# Reading the interface between a minibinder and a HesB-like protein

The surface this binder covers is mostly loops, bordered by a stretch of strand and a piece of helix. It belongs to a HesB-like protein from Bacilli and mixes aromatic, aliphatic and polar side chains.

Target: MKFSVTSEAAQWFIKELDLKPGGAVKIFTKIYGGIPTVYPSFFLGIAPGNKDDESTAKTVVDDITFYIESGNEWIVDNHDLTVEYNGQDVDYRFSD

Starting binder, 63 residues: GPKMTREDLEELKRVFILVAESVKKEGNLKPAKTFYEQVKEDFDLTDDQRKELLDFMKRVLNQ

Predicted starting complex, target first:
Amino acid sequence: MKFSVTSEAAQWFIKELDLKPGGAVKIFTKIYGGIPTVYPSFFLGIAPGNKDDESTAKTVVDDITFYIESGNEWIVDNHDLTVEYNGQDVDYRFSD
Amino acid sequence: GPKMTREDLEELKRVFILVAESVKKEGNLKPAKTFYEQVKEDFDLTDDQRKELLDFMKRVLNQ
């Protein structure tokens, strides 16, 4: 899958952001500070989202919609992104 | 967004050099488009600043 989220990561977001069933998490790109990516100068940002937003990189886990903001899906054109929980923090793993 | 200063513009040019490396490496212009859209979102650019930045971006991408 080009973009995936584990159940453990989804549960972390639910708790951390106090999400309700049917809630959403938007992933977007920033050109300054944030979660590092495989692209120099680009970082990920996280925000509450809207489940009805269009995106080519969208998945539903534990009744929460996770998606990469429209126009930013190129971040997974040549790399897969897996959002995982490591027991302390959420990891954003890029892989080929 | 706030008005862009000369220092902001010069810093953004430096950032774009790195963006252009990603464009060339993967043959994909989308990072350059994202960069420009984010600059417009973050700053209020004059017509002269917009032209200067776009001209710089085009020059870097053609190297």

From the binder's first helix, Val19 rests on target Phe42, and Glu26 hydrogen-bonds to target Tyr39, Asn78 and His79. From its second, Pro31 and Thr34 cover target Phe42 and Trp74, Phe35 and Gln38 meet target Ile31, and Lys30 forms a salt bridge with target Asp77.

However reasonable they seem, all structures and binding effects here are computed, not measured. Each trial mutates the template, meaning the best binder so far, and is compared with it.

## 1. Position 42

What does a longer acid in the second helix, p.Asp42Glu, do?

Result: Predicted binding is weaker. Asp42 only grazes target Tyr32, and the variant cannot be placed reliably on the target, so the cause is uncertain.

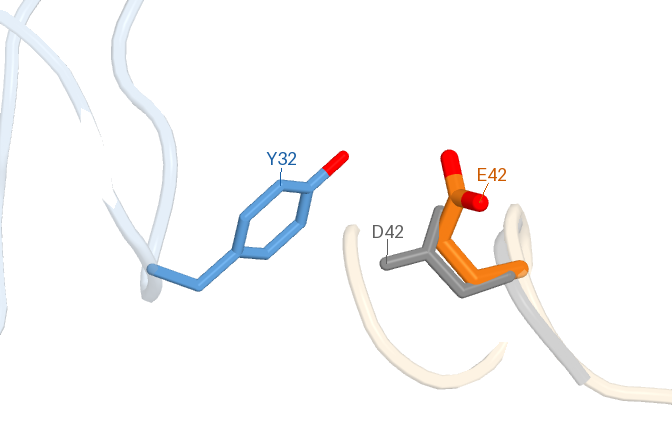
The p.Asp42Glu variant is overlaid on the template's pose near target Tyr32, with the old side chain gray, the new orange and the target blue. In every panel, a dashed line is a polar contact in that particular model; the text goes by what most predictions agree on, which may be fewer bonds.

## 2. Position 11

Does shortening an acid in the first helix, p.Glu11Asp, matter?

Result: The prediction is essentially unchanged, and the template stays. Neither side chain keeps steady contact with the target.

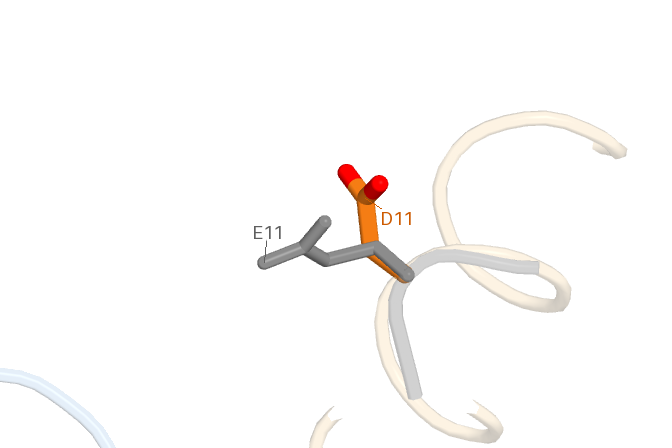
The p.Glu11Asp site is shown, with no target residue near enough to draw.

## 3. Position 22

What about a larger, hydrophobic side chain in the first helix, p.Ser22Ile?

Result: A predicted loss. Serine brushes target Tyr39 and Pro40. Isoleucine presses against target Tyr39 and Phe42, but binder Glu26 loses its hydrogen bond to target His79. The branched bulk may disturb the neighboring fit.

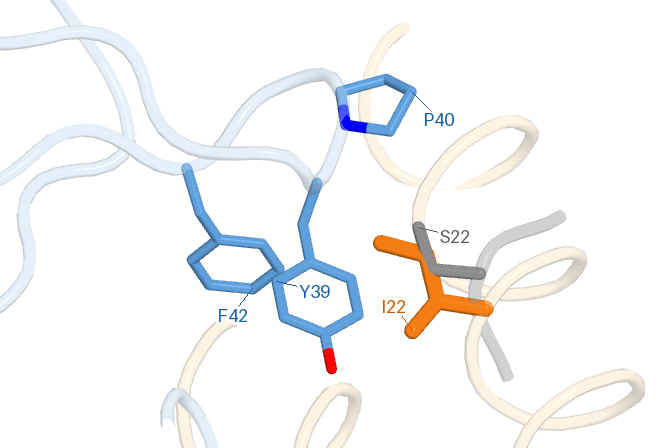
Here p.Ser22Ile appears with target Tyr39, Pro40 and Phe42.

## 4. Positions 22 and 35

How does p.Ser22Ile fare alongside p.Phe35Met in the second helix?

Result: The pair comes out behind in the prediction. Met35 keeps phenylalanine's contact with target Ile31, and Ile22 meets target Tyr39, Pro40 and Phe42. Binder Glu26 again loses its bond to target His79, consistent with crowding at position 22.

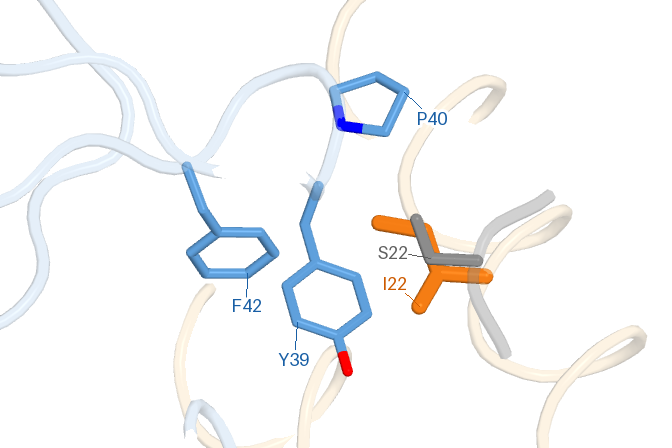
The view shows p.Ser22Ile beside target Tyr39, Pro40 and Phe42.

## 5. Positions 15 and 35

What follows from p.Val15Lys and p.Phe35Tyr, one in each helix?

Result: A large predicted gain, and both enter the template. Val15 hardly reaches target Ser41, whereas Lys15 makes a backbone hydrogen bond to it. Tyr35 keeps target Ile31 and adds Phe42, while binder Leu18 settles on target Pro40. Broader coverage probably helps, though neither mutation can be credited alone.

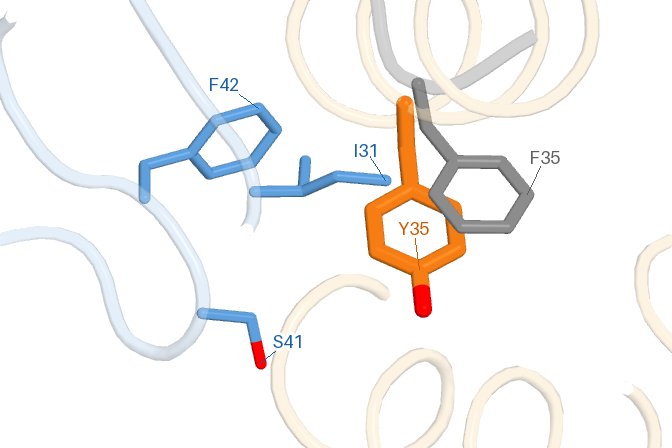
Target Ile31, Ser41 and Phe42 are drawn around p.Phe35Tyr.

## 6. Positions 18 and 26

Suppose the first helix takes p.Leu18Glu and p.Glu26Phe: what then?

Result: Predicted binding is much weaker. Glu18 stays on target Pro40 and bonds to Ser41, and binder Asn28 gains a bond to target Asp77. Phe26, however, lies against target Tyr39, Asn78 and His79 without glutamate's hydrogen bonds. Losing these, placing a charge against proline, or both may be responsible.

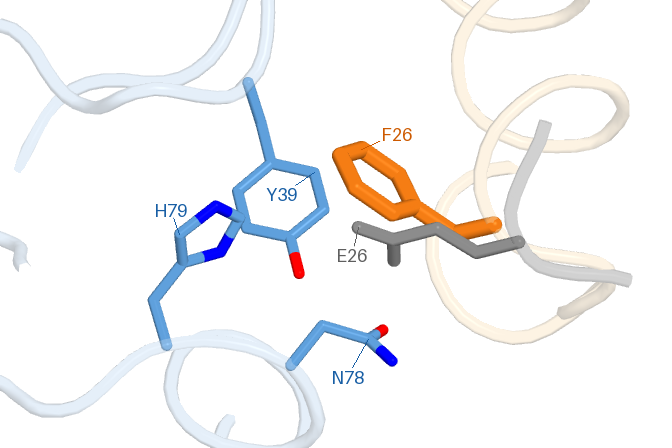
Here p.Glu26Phe faces target Tyr39, Asn78 and His79.

## 7. Position 31

What does p.Pro31Ile do early in the second helix?

Result: It comes out ahead in the prediction and joins the template. Binder Ile31 retains proline's contacts with target Phe42 and Trp74 and also reaches Tyr39. Fuller packing among these rings seems to outweigh the lost salt bridge between binder Lys30 and target Asp77.

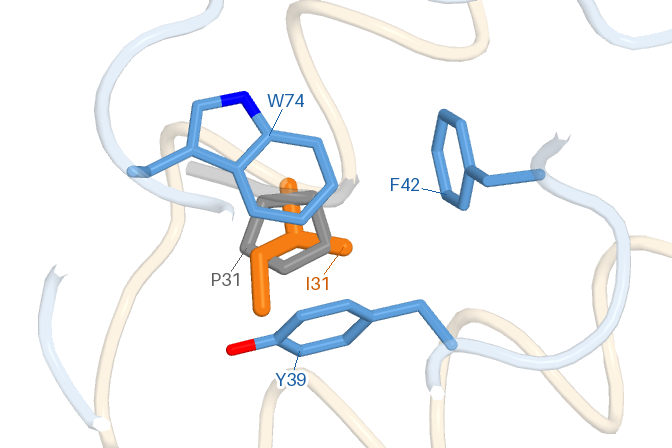
The view shows p.Pro31Ile among target Tyr39, Phe42 and Trp74.

## 8. Positions 37 and 38

How do the second-helix neighbors p.Glu37Lys and p.Gln38Leu fare together?

Result: The predicted effect is positive, and both are carried forward. Gln38 touches target Ile31, while Leu38 spans target Thr29, Lys30, Ile31 and Phe42. Binder Leu12 and Lys15 also close onto target Tyr32. Position 37 has no steady contact either way, making leucine the likelier contributor, though it is not tested alone.

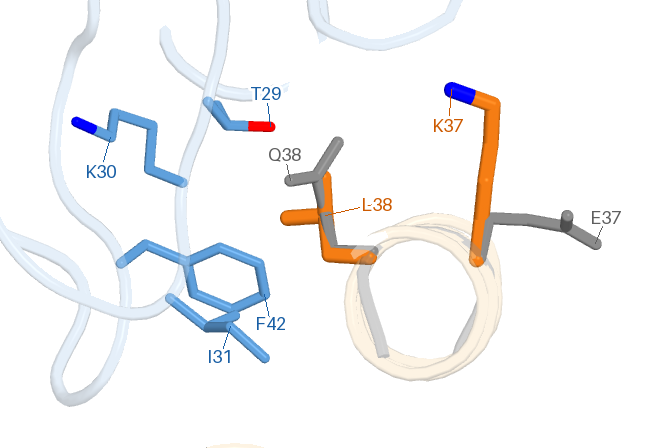
Both p.Gln38Leu and p.Glu37Lys appear with target Thr29, Lys30, Ile31 and Phe42.

## 9. Position 26

What happens when p.Glu26Asp shortens this acid?

Result: Predicted binding is about level, so Glu26 stays. Aspartate still bonds to target Tyr39 and Asn78 but misses His79, while binder Lys15 gains a bond to the backbone of target Ile31. The histidine bond appears dispensable here.

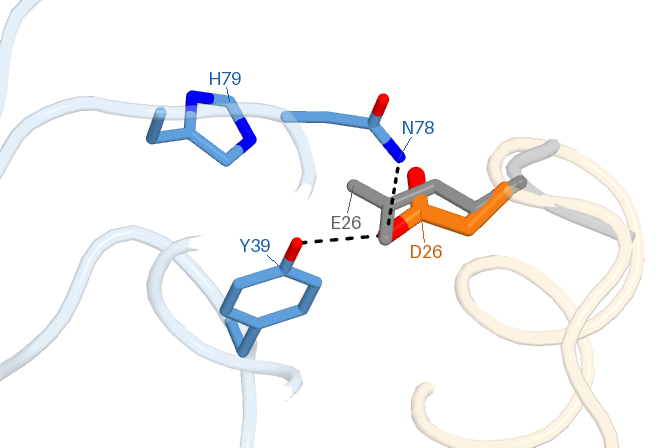
Target Tyr39, Asn78 and His79 are drawn beside p.Glu26Asp.

## 10. Positions 35 and 38

What comes of a bigger ring, p.Tyr35Trp, with an unbranched chain, p.Leu38Met?

Result: A large predicted loss. Met38 keeps leucine's partners, but Trp35 holds target Phe42 without Ile31. Binder Asp42 gains target Ile31 as binder Val39 loses it, and binder Leu12 leaves target Tyr32. The pair may shift how the helices sit.

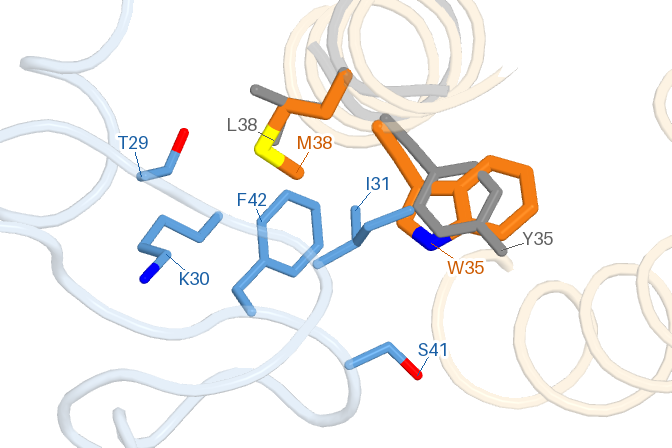
Both p.Leu38Met and p.Tyr35Trp appear with target Thr29, Lys30, Ile31, Ser41 and Phe42.

## 11. Position 19

How does a hydroxyl in the first helix, p.Val19Thr, affect things?

Result: The predicted effect is negative. Thr19 keeps valine's contact with target Phe42 and bonds to the backbone of Pro40. Binder Ser22 gains target Tyr39, but binder Lys15 leaves target Tyr32. The new bond may not repay the cost of stripping water from a hydroxyl.

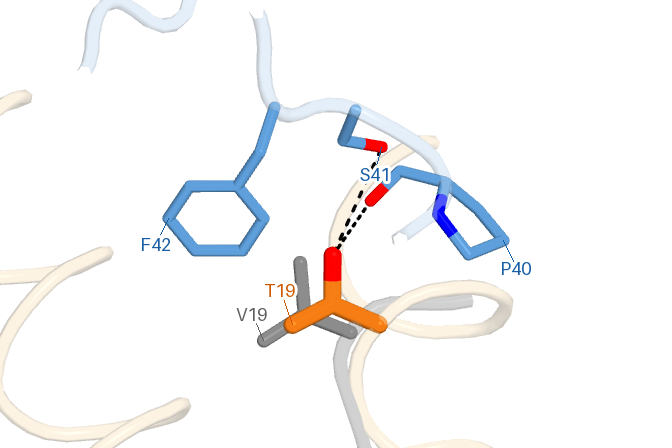
Here p.Val19Thr sits by target Pro40, Ser41 and Phe42.

## 12. Position 15

Does exchanging one positive side chain for another, p.Lys15Arg, matter?

Result: The prediction hardly moves, and Lys15 stays. Arginine preserves the packing against target Tyr32 and the backbone bond to Ser41. Its added bond to the backbone of target Ile31 brings no evident benefit.

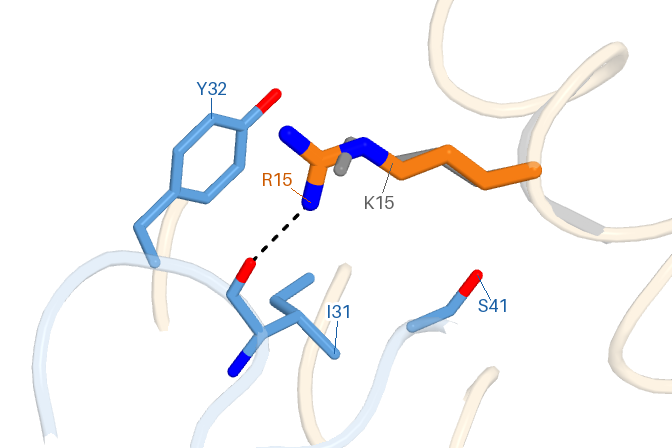
The view shows p.Lys15Arg with target Ile31, Tyr32 and Ser41.

## 13. Position 38

What does an aromatic ring, p.Leu38Phe, do here?

Result: It comes out far behind in the prediction. Phe38 meets the same target residues as leucine, yet binder Leu12 and Lys15 lose target Tyr32, which binder Asp42 now touches. The ring plausibly wedges the interface into a poorer arrangement.

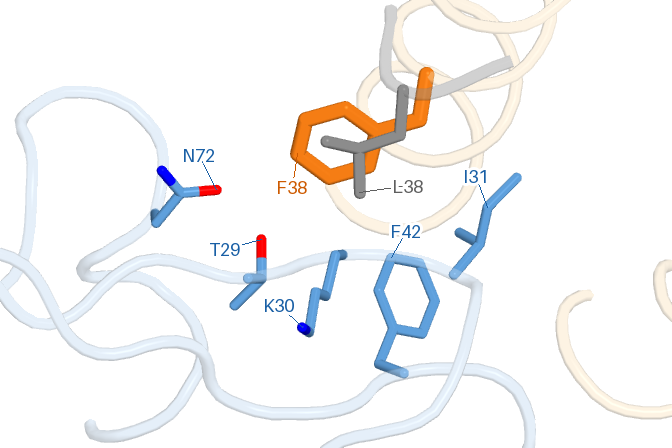
Target Thr29, Lys30, Ile31, Phe42 and Asn72 are drawn around p.Leu38Phe.

## 14. Position 15

What if p.Lys15Glu reverses the charge?

Result: Predicted binding is weaker. Glu15 keeps the backbone bond to target Ser41 and bonds to it through the side chain too, but both it and binder Leu12 lose target Tyr32. Lysine's long, positively tipped chain probably suits that ring better.

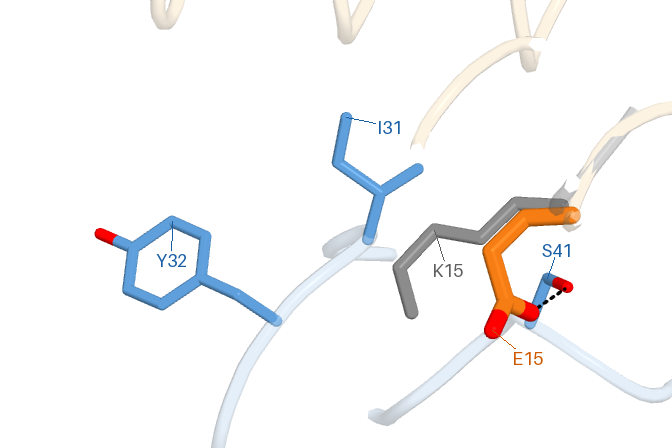
Here p.Lys15Glu appears with target Ile31, Tyr32 and Ser41.

## 15. Positions 15 and 38

What if p.Lys15Gln and p.Leu38Lys move a positive charge between helices?

Result: A predicted loss. Gln15 bonds to target Ser41, but target Tyr32 loses binder positions 12, 15 and 43. Lys38 gains a salt bridge to target Glu69 and a bond to the Thr29 backbone, giving up target Lys30 and Phe42. The polar links apparently fail to replace the packing.

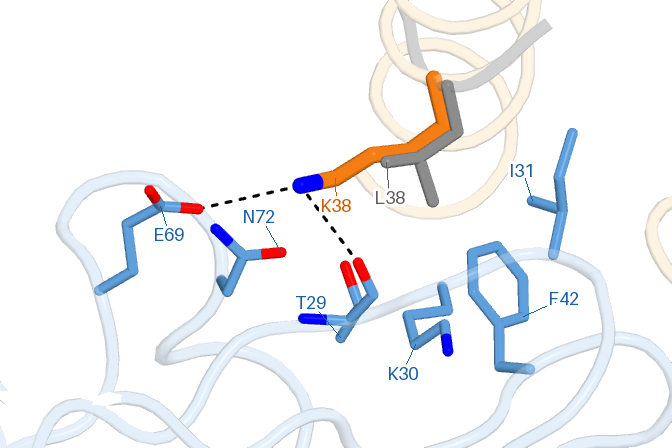
The view shows p.Leu38Lys with target Thr29, Lys30, Ile31, Phe42, Glu69 and Asn72.

## 16. Position 12

How does an acid in the first helix, p.Leu12Asp, fare?

Result: It roughly ties in the prediction, so Leu12 stays. A hydrogen bond to target Tyr32 replaces leucine's packing. Binder Lys15 leaves that ring for contacts with target Ser41 and the Ile31 backbone, and these exchanges may cancel.

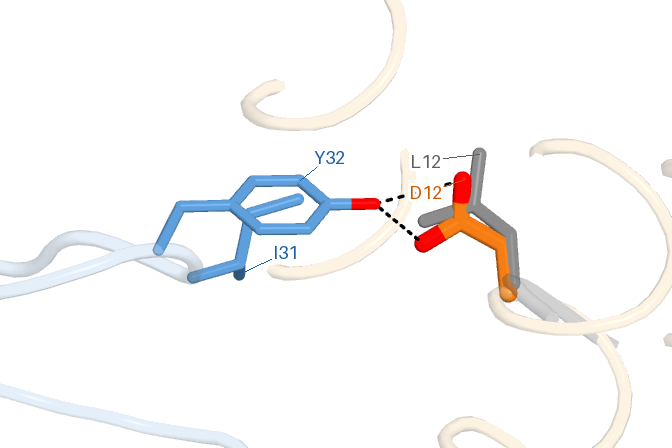
Target Ile31 and Tyr32 are drawn beside p.Leu12Asp.

## 17. Positions 15 and 26

What happens when p.Lys15Met accompanies p.Glu26Asp?

Result: The predicted effect is strongly negative. Met15 trades target Tyr32 and Ser41 for Phe42, and Asp26 has no lasting target contact. Since p.Glu26Asp alone is about neutral, methionine or the combination probably displaces the binder.

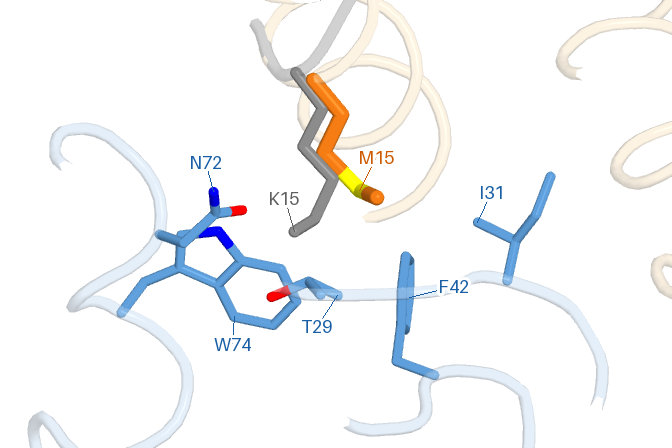
The old binder is overlaid on the new pose, showing p.Lys15Met with target Thr29, Ile31, Phe42, Asn72 and Trp74.

## What this target wants

The best design emerges from trial 8, carrying p.Val15Lys, p.Pro31Ile, p.Phe35Tyr, p.Glu37Lys and p.Gln38Leu. Its predicted binding is far stronger than the starting binder's, and its interface is modelled with confidence.

Final binder: GPKMTREDLEELKRKFILVAESVKKEGNLKIAKTYYKLVKEDFDLTDDQRKELLDFMKRVLNQ

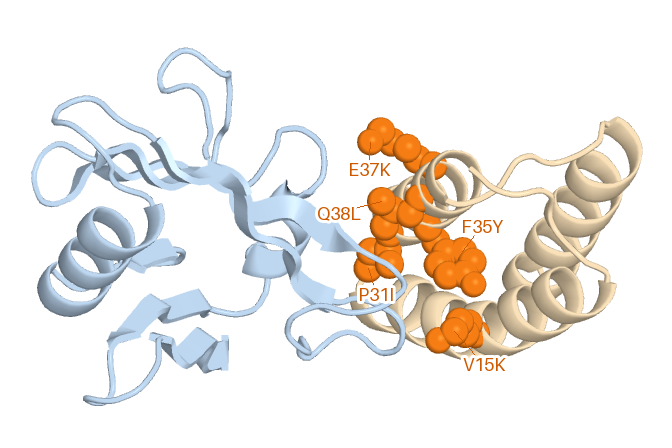
The final complex shows the target in pale blue and the binder in pale orange, with side chains changed from the start as orange spheres.

The predictions favor a fitted hydrophobic center. Binder Val19, Ile31, Thr34, Tyr35 and Leu38 gather around target Phe42, with the isoleucine also reaching target Tyr39 and Trp74, and the tyrosine and leucine covering target Ile31.

Around that center, they favor a long, positive side chain at binder position 15, beside target Tyr32 and Ser41, and an acid at position 26 that hydrogen-bonds to target Tyr39 and Asn78. Position 12 accepts leucine or aspartate.

They disfavor isoleucine at binder position 22, threonine at 19, glutamate at 15 and especially phenylalanine at 38, as well as tryptophan at 35 paired with methionine at 38. Extra bulk or an added hydrogen bond tends to bring no predicted gain when it costs packing elsewhere, particularly around target Tyr32.